The surface that this minibinder covered on its target, a DUF4865 family protein from Demequina, had three parts: an alanine-rich helical stretch, a glycine-rich loop presenting a valine, and a charged patch bearing arginines. All structures and binding effects described here were computed rather than measured, and the predictions may be mistaken.

Target sequence: MIVLHCSVALPRDYDMARVRSRIAADGPAMDAAAGLVLFAHGVREAGSGGVGAHRYSQVSVWANTSRMGAYLWGVGGLERVRAQYGRVEVTVSPVAGLQLDRAAMPSATILEIVDGVADADTPLSRLGEAAKDAAAKAIKSRDVHAAIRGLDAQTGRTWACDIRTGLPRDSDGESFELVHLSAPAQP

Starting binder, 91 residues: GLDVEGMSPEEYLELLKRHSNAEIMRLFAEAVERAAEERGAEAAFVVDDFLHGVGLAFNAGMPEDAFIAFVEKQRRKLREALRRIEERRRQ

Computed backbone of the complex, before any changes:
């Protein structure tokens, strides 16, 4: 399985109601998609929180590279996001840990993302086990409905994504309002 | 060019099956440009959103019956939006 993160930073004066409207229009297209484990749309507004820019993040988990590629390079995919919003940061990583509570996922309201770098001296087998254990630990919380852990063996980059309810947590990452979540087929 | 409002969901499905992504993007761009010329910028935006949503649903691997249902719903929204735009332009 592969996790894809597409991220957009938008100026403070960007009309975020337009972003939300486009997510509402487009999000349902993925609700029945084949080869998709989940597709989350998160928005974080710069407003009263004091951060410098609005953020729009798409986090998706795909069964294989063929299905991910059909989205990325196809009509309505990444090129549309670029056309709508300009520069898009794209990160692709193997999934090293994944836990889902499919019955609870429709109630989720928050997308949390934490980027990191693995210790270069830690063996990959231990990093893989740690990712599985971290996802398993995360899903034990009543608030966490999906936990995704990515590990790029070439760069050592890691990232943790929790889809959950409750209040934003005090963490090293970013918390987003979850605007739309598709979780159609079994992987 | 494309008859954006007149094509059935089944016709959109067949179009997307028979053409590459590059060909589809060109056809959609031409339809959006025609909408801008004939109906104005607001209409062009609505048509652009509709066509790229149809492309997204197809490239997402949506099952054909779900694709047809999704496109039919989006066509209804498109027609209503275009009708409202035309009413505003004539008043």
């Amino acid at each position: 399985m592969i996790v894809l993160h597409c991220s957009v930073a938008l100026p403070r004066d960007y009309d975020m109601a337009r972003v939300r409207s486009r997510i509402a229009a487009d999000g349902p297209a993925m609700d029945a998609a084949a080869g998709l484990v989940l597709f989350a749309h998160g928005v974080r507004e710069a407003g009263s929180g004091g951060v410098g820019a609005h953020r729009y993040s798409q986090v998706s988990v795909w069964a294989n590279t063929s299905r991910m590629g059909a989205y990325l390079w196809g009509v309505g995919g990444l090129e549309r996001v670029r056309a709508q919003y300009g520069r898009v940061e794209v990160t692709v990583s193997p999934v090293a840990g994944l836990q889902l509570d499919r019955a609870a996922m429709p109630s989720a309201t928050i997308l949390e993302i934490v980027d990191g770098v693995a210790d270069a001296d830690t063996p990959l087998s231990r990093l893989g086990e740690a990712a599985k254990d971290a996802a398993a630990k995360a899903i034990k919380s009543r608030d966490v409905h999906a936990a995704i852990r990515g590990l790029d063996a070439q760069t050592g980059r890691t990232w943790a994504c929790d889809i959950r309810t409750g209040l934003p947590r005090d963490s090293d990452g970013e918390s987003f309002e979850l605007v739309h979540l598709s979780a159609p087929a079994q992987p | 060019g494309l008859d954006v409002e007149g094509m059935s969901p089944e016709e959109y499905l067949e179009l997307l099956k028979r053409h590459s992504n590059a060909e589809i993007m060109r056809l959609f761009a031409e339809a959006v440009e025609r909408a801008a010329e004939e109906r104005g910028a607001e209409a062009a935006f609505v048509v652009d959103d509709f066509l790229h949503g149809v492309g997204l649903a197809f490239n997402a691997g949506m099952p054909e019956d779900a694709f047809i249902a999704f496109v039919e719903k989006q066509r209804r929204k498109l027609r209503e939006a275009l009708r409202r735009i035309e009413e505003r332009r004539r008043q």

The binder's third helix supplied much of the starting interface. Its Leu56 reached both the target's helical stretch and the loop, while its Asp49 paired with target Arg80. From the binder's second helix, Asn21, Ile24, Met25 and Phe28 gathered around target Val75. Each trial modified the running best, initially this design.

Trial 1, A57M+M62L, underperformed badly in silico. Binder Ala57, in the third helix, and Met62, in the following loop, had both rested against target Ala29, and the variant could not be placed reliably on the target. Methionine may have been too long for position 57, but the two replacements were not separated.

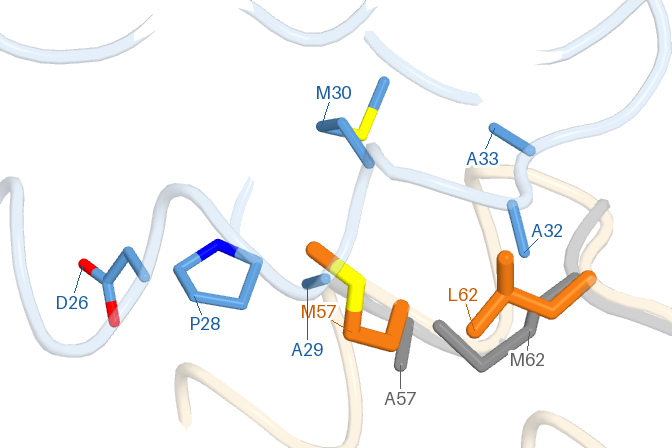
A57M+M62L near target Pro28, Ala29 and Ala32, with old side chains in gray, new ones in orange and target residues in blue. Here and below, any dashes link polar atoms that lie close in one sampled model; a bond that most other predictions lack is treated as absent in the text.

In trial 2, G53A was predicted to be strongly beneficial. Binder Gly53 had grazed target Asp26, and alanine also brushed target Ala25 and Ala29. Nearby, binder Asp49 gained a salt bridge to target Arg18, and binder Leu56 met target Asp26. Alanine favors a helix more than glycine does, so it may have steadied the third helix while filling a small gap. The variant became the running best.

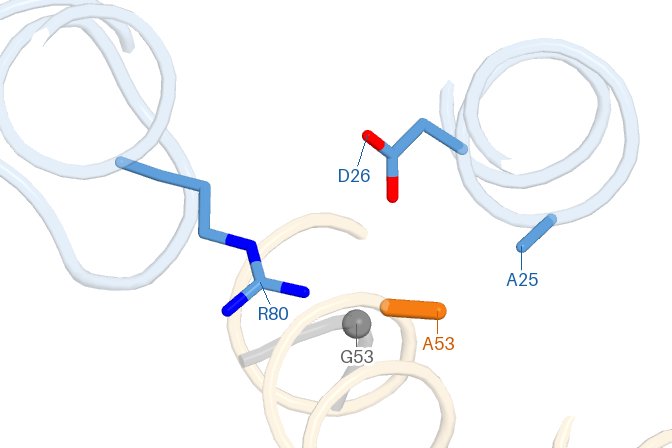
G53A with target Ala25, Asp26 and Arg80.

Trial 3 introduced D49I, which was predicted to be highly deleterious. Binder Asp49 had formed salt bridges with target Arg18 and Arg80, and no dependable binding mode emerged without it. Isoleucine cannot offset those positive charges, a likely reason for the loss.

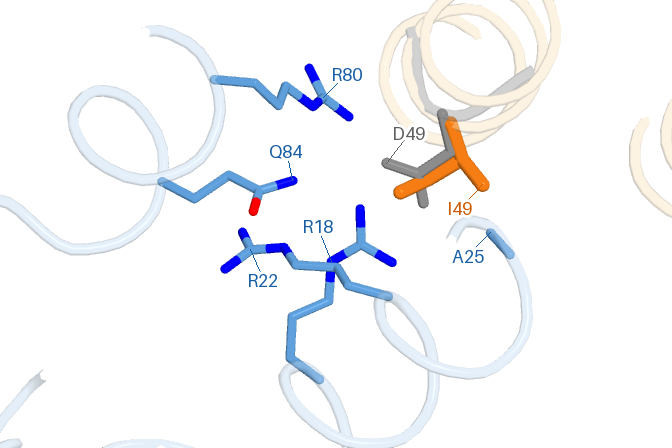
D49I with target Arg18, Arg22 and Arg80.

D48S, in trial 4, also fell far below the running best in silico. Binder Asp48, in the third helix, had made its own salt bridge to target Arg80, and the serine variant's placement was uncertain. Serine is polar but short and uncharged, suggesting that polarity alone could not stand in for the carboxylate.

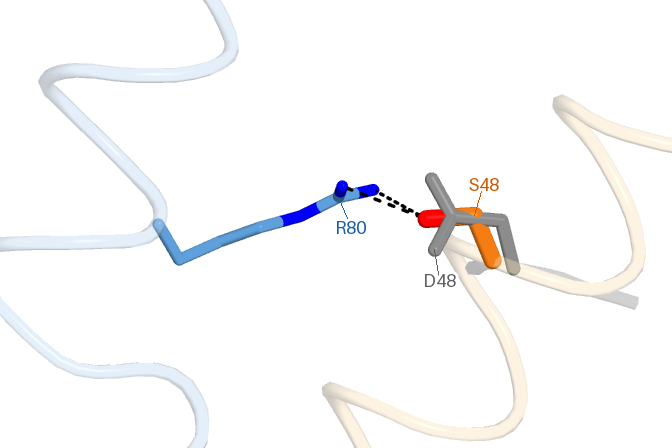
D48S with target Arg80.

Trial 5 combined L56R+A57F and underperformed severely in silico. Binder Leu56 had nestled among target Asp26, Ala29, Met30, Tyr71 and Gly76, with a backbone hydrogen bond to target Val75, while binder Ala57 faced target Ala29. No convincing complex was predicted. A charge in that largely nonpolar setting, a bulky ring at position 57, or both could have been responsible.

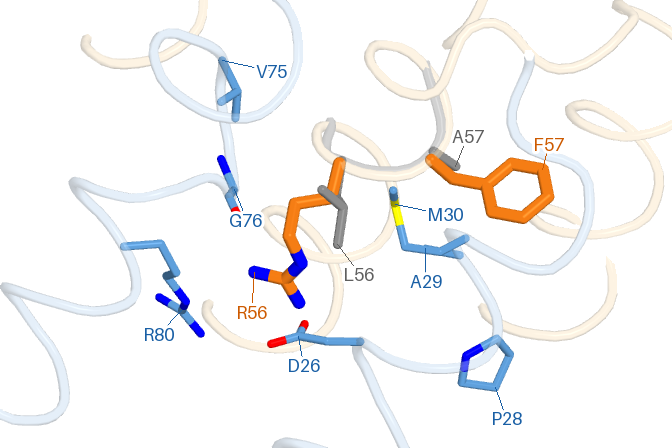
L56R+A57F with target Asp26, Ala29, Met30 and Val75.

For H52F, in trial 6, the predicted effect was deleterious. Binder His52, in the third helix, had lain against target Gly76 and Arg80 and hydrogen-bonded to the arginine. Phenylalanine contacted target Val75 and Arg80, but its ring has no nitrogen to make that bond, which probably explained the decline.

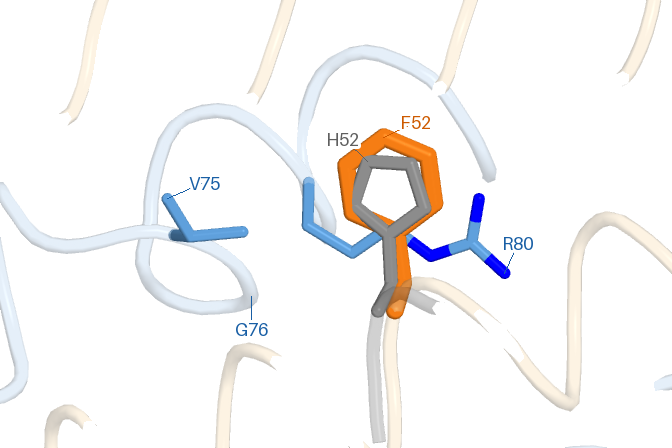
H52F with target Val75, Gly76 and Arg80.

Trial 7, A57R, was predicted to be strongly deleterious. Binder Ala57 had sat directly against target Ala29, and with arginine the binder found no reliable position. Together with the methionine and phenylalanine variants, this single replacement suggested that the site had room only for a small side chain.

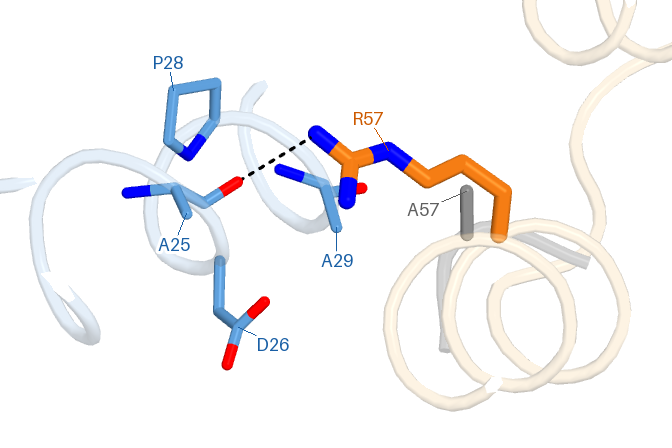
A57R with target Ala25, Asp26, Pro28 and Ala29.

In trial 8, F28L+G55A outperformed the running best in silico. Binder Leu28 only skimmed target Val75, where phenylalanine had pressed closely, whereas Ala55 in the third helix made firm contact with the valine that glycine had hardly reached. Binder Asn21 lost its contact with target Gly74, Asp49 its salt bridge to target Arg18, and Leu56 its backbone hydrogen bond to target Val75. Packing and helix stabilization by the new methyl group may have outweighed these losses, although neither replacement was tested alone. Both were carried forward alongside G53A.

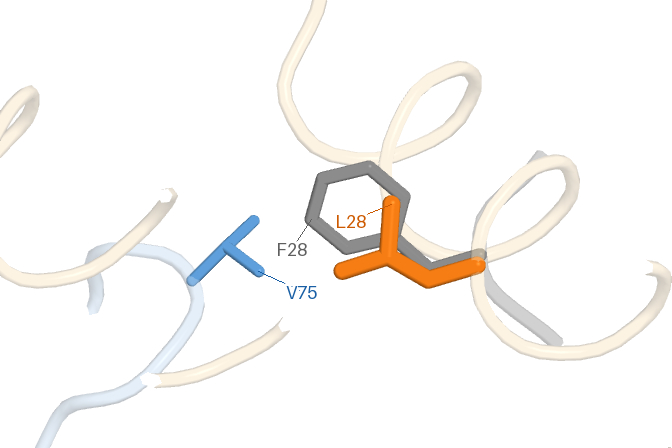
F28L with target Val75.

Trial 9 paired H52F+N59A, with a sharply deleterious prediction. Binder His52 had hydrogen-bonded to target Arg80, and Asn59, further along the same helix, to the backbone of target Val75. Neither new side chain could make such bonds, which may be why the variant lacked a credible docked arrangement.

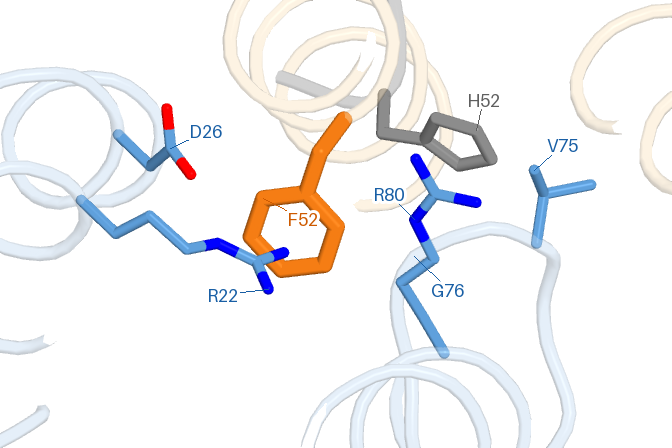
H52F with target Asp26, Val75, Gly76 and Arg80.

L28F+H52F, in trial 10, underperformed by a wide margin in silico. It restored the large ring near target Val75 and removed the histidine's hydrogen bond to target Arg80, leaving the binding mode unresolved. The drop exceeded that of H52F alone in the earlier background, so binder Phe28 may have fitted poorly with Ala55 present.

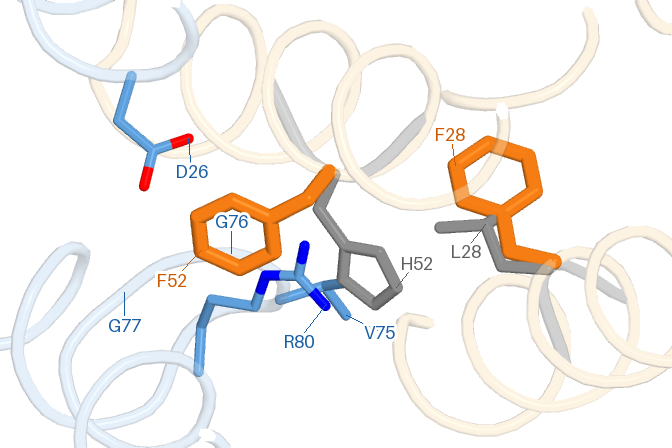
L28F+H52F with target Val75, Gly76 and Arg80.

Trial 11 tested N59A alone, and it was predicted to be neutral. Alanine kept the contact with target Gly74 but gave up the hydrogen bond to target Val75, while binder Leu56 regained its backbone bond to that valine, perhaps in compensation. Binder Asn59 thus seemed dispensable, at least while His52 remained. The running best was unchanged.

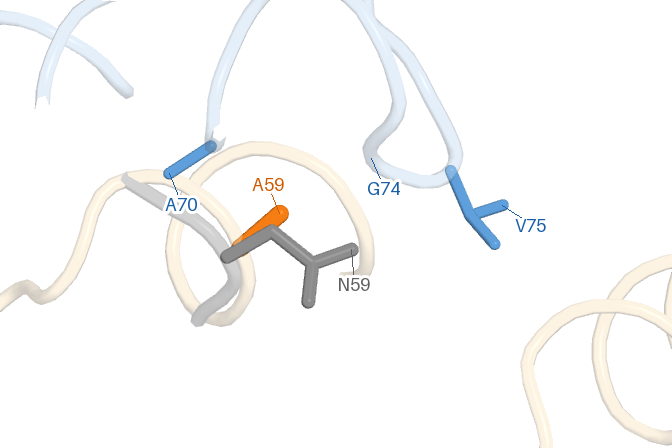
N59A with target Ala70, Gly74 and Val75.

In trial 12, E11D+N21D roughly matched the running best in silico and was not kept. Binder position 11, in the first helix, had no persistent contact with the target before or after. At binder position 21, aspartate leaned on target Val75 just as the similarly shaped asparagine had.

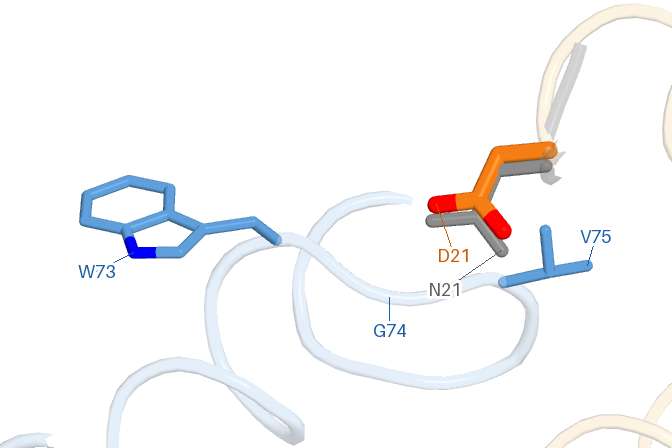
N21D with target Trp73, Gly74 and Val75.

Trial 13, A55W+A60S, was predicted to be very deleterious. Binder Ala55 had abutted target Val75, while binder Ala60 had fitted against target Met30 and Ala33, with a backbone hydrogen bond to target Ala34. The variant gave no trustworthy complex. Tryptophan may have crowded the target loop, or the serine hydroxyl may have suited its nonpolar neighbors poorly.

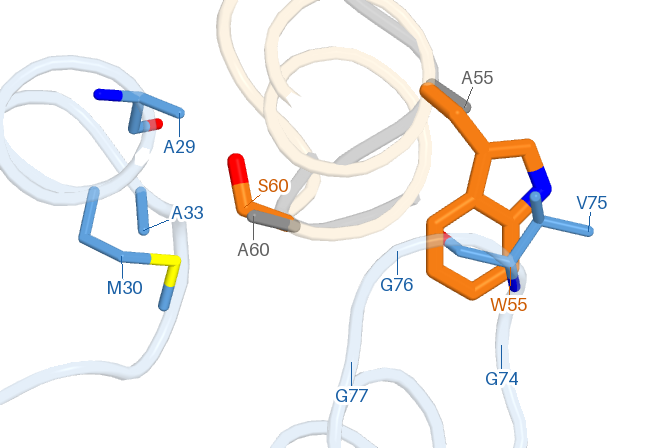
A55W+A60S with target Met30, Ala33 and Val75.

With E14R+A55G, trial 14 underperformed in silico. Neither residue at position 14, in the binder's first helix, engaged the target steadily. Glycine at position 55 gave up most of the contact with target Val75, although binder Asn21 recovered its contact with target Gly74. This supported a role for the Ala55 methyl group, without excluding an effect of the charge reversal.

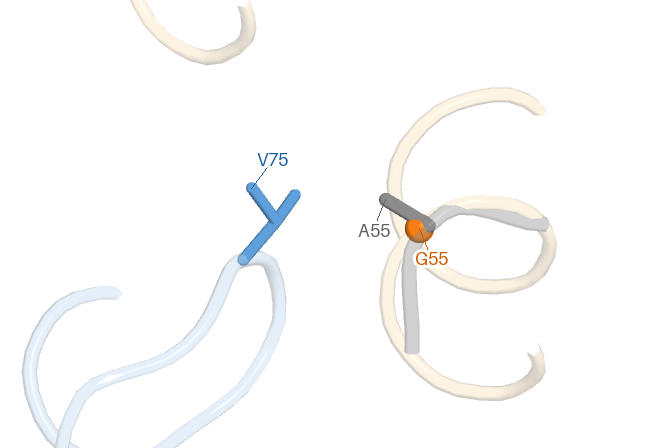
A55G with target Val75.

Trial 15 introduced D49A+A55L, which was predicted to be strongly deleterious. Binder position 49 traded its salt bridge with target Arg80 for glancing contact with target Ala25 and Asp26. Binder Leu55 still met target Val75, but Leu56 left target Gly76, and binder Phe45 gained contact with target Ser21 and Arg22. The missing charge, a shift caused by the larger leucine, or both may have been to blame.

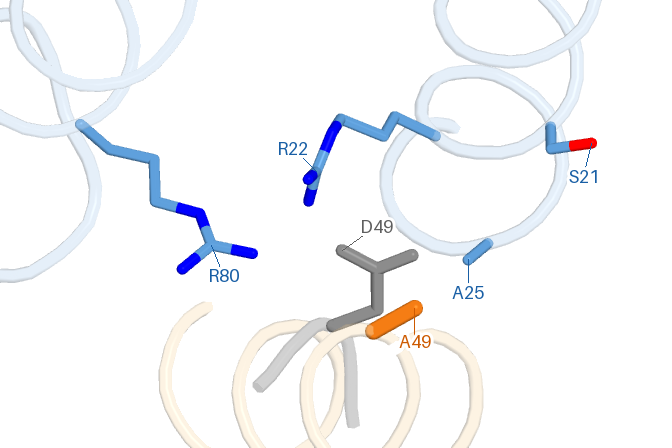
D49A with target Ser21, Arg22, Ala25 and Arg80.

The best design overall came from trial 8. It carried F28L+G53A+G55A, had a confidently modelled interface, and far outperformed the starting binder in silico.

Final sequence: GLDVEGMSPEEYLELLKRHSNAEIMRLLAEAVERAAEERGAEAAFVVDDFLHAVALAFNAGMPEDAFIAFVEKQRRKLREALRRIEERRRQ

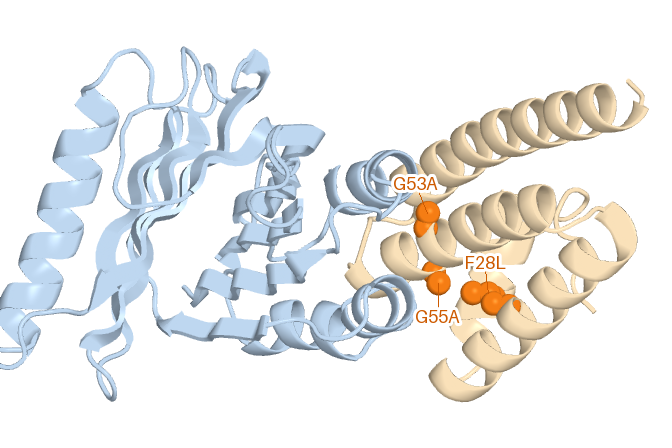
The whole final complex, with the target in pale blue, the binder in pale orange and the side chains of F28L+G53A+G55A as orange spheres.

Against this target, the predictions favored a closely fitting helix with polar anchors at one end and compact nonpolar side chains along the rest. Target Arg80 was best served by carboxylates at binder positions 48 and 49 and a hydrogen-bonding histidine at 52. Leucine at 56 spanned the target's helical stretch and loop, flanked by alanines at 53, 55, 57 and 60, while the binder's second helix covered target Val75. Binder positions 21 and 59 tolerated modest changes. The predictions argued against removing the partners of Arg80, leaving glycine at 53 or enlarging position 57. Less certainly, because the replacements came in pairs, they also disfavored glycine or bulk at 55, charge at 56 and a hydroxyl at 60.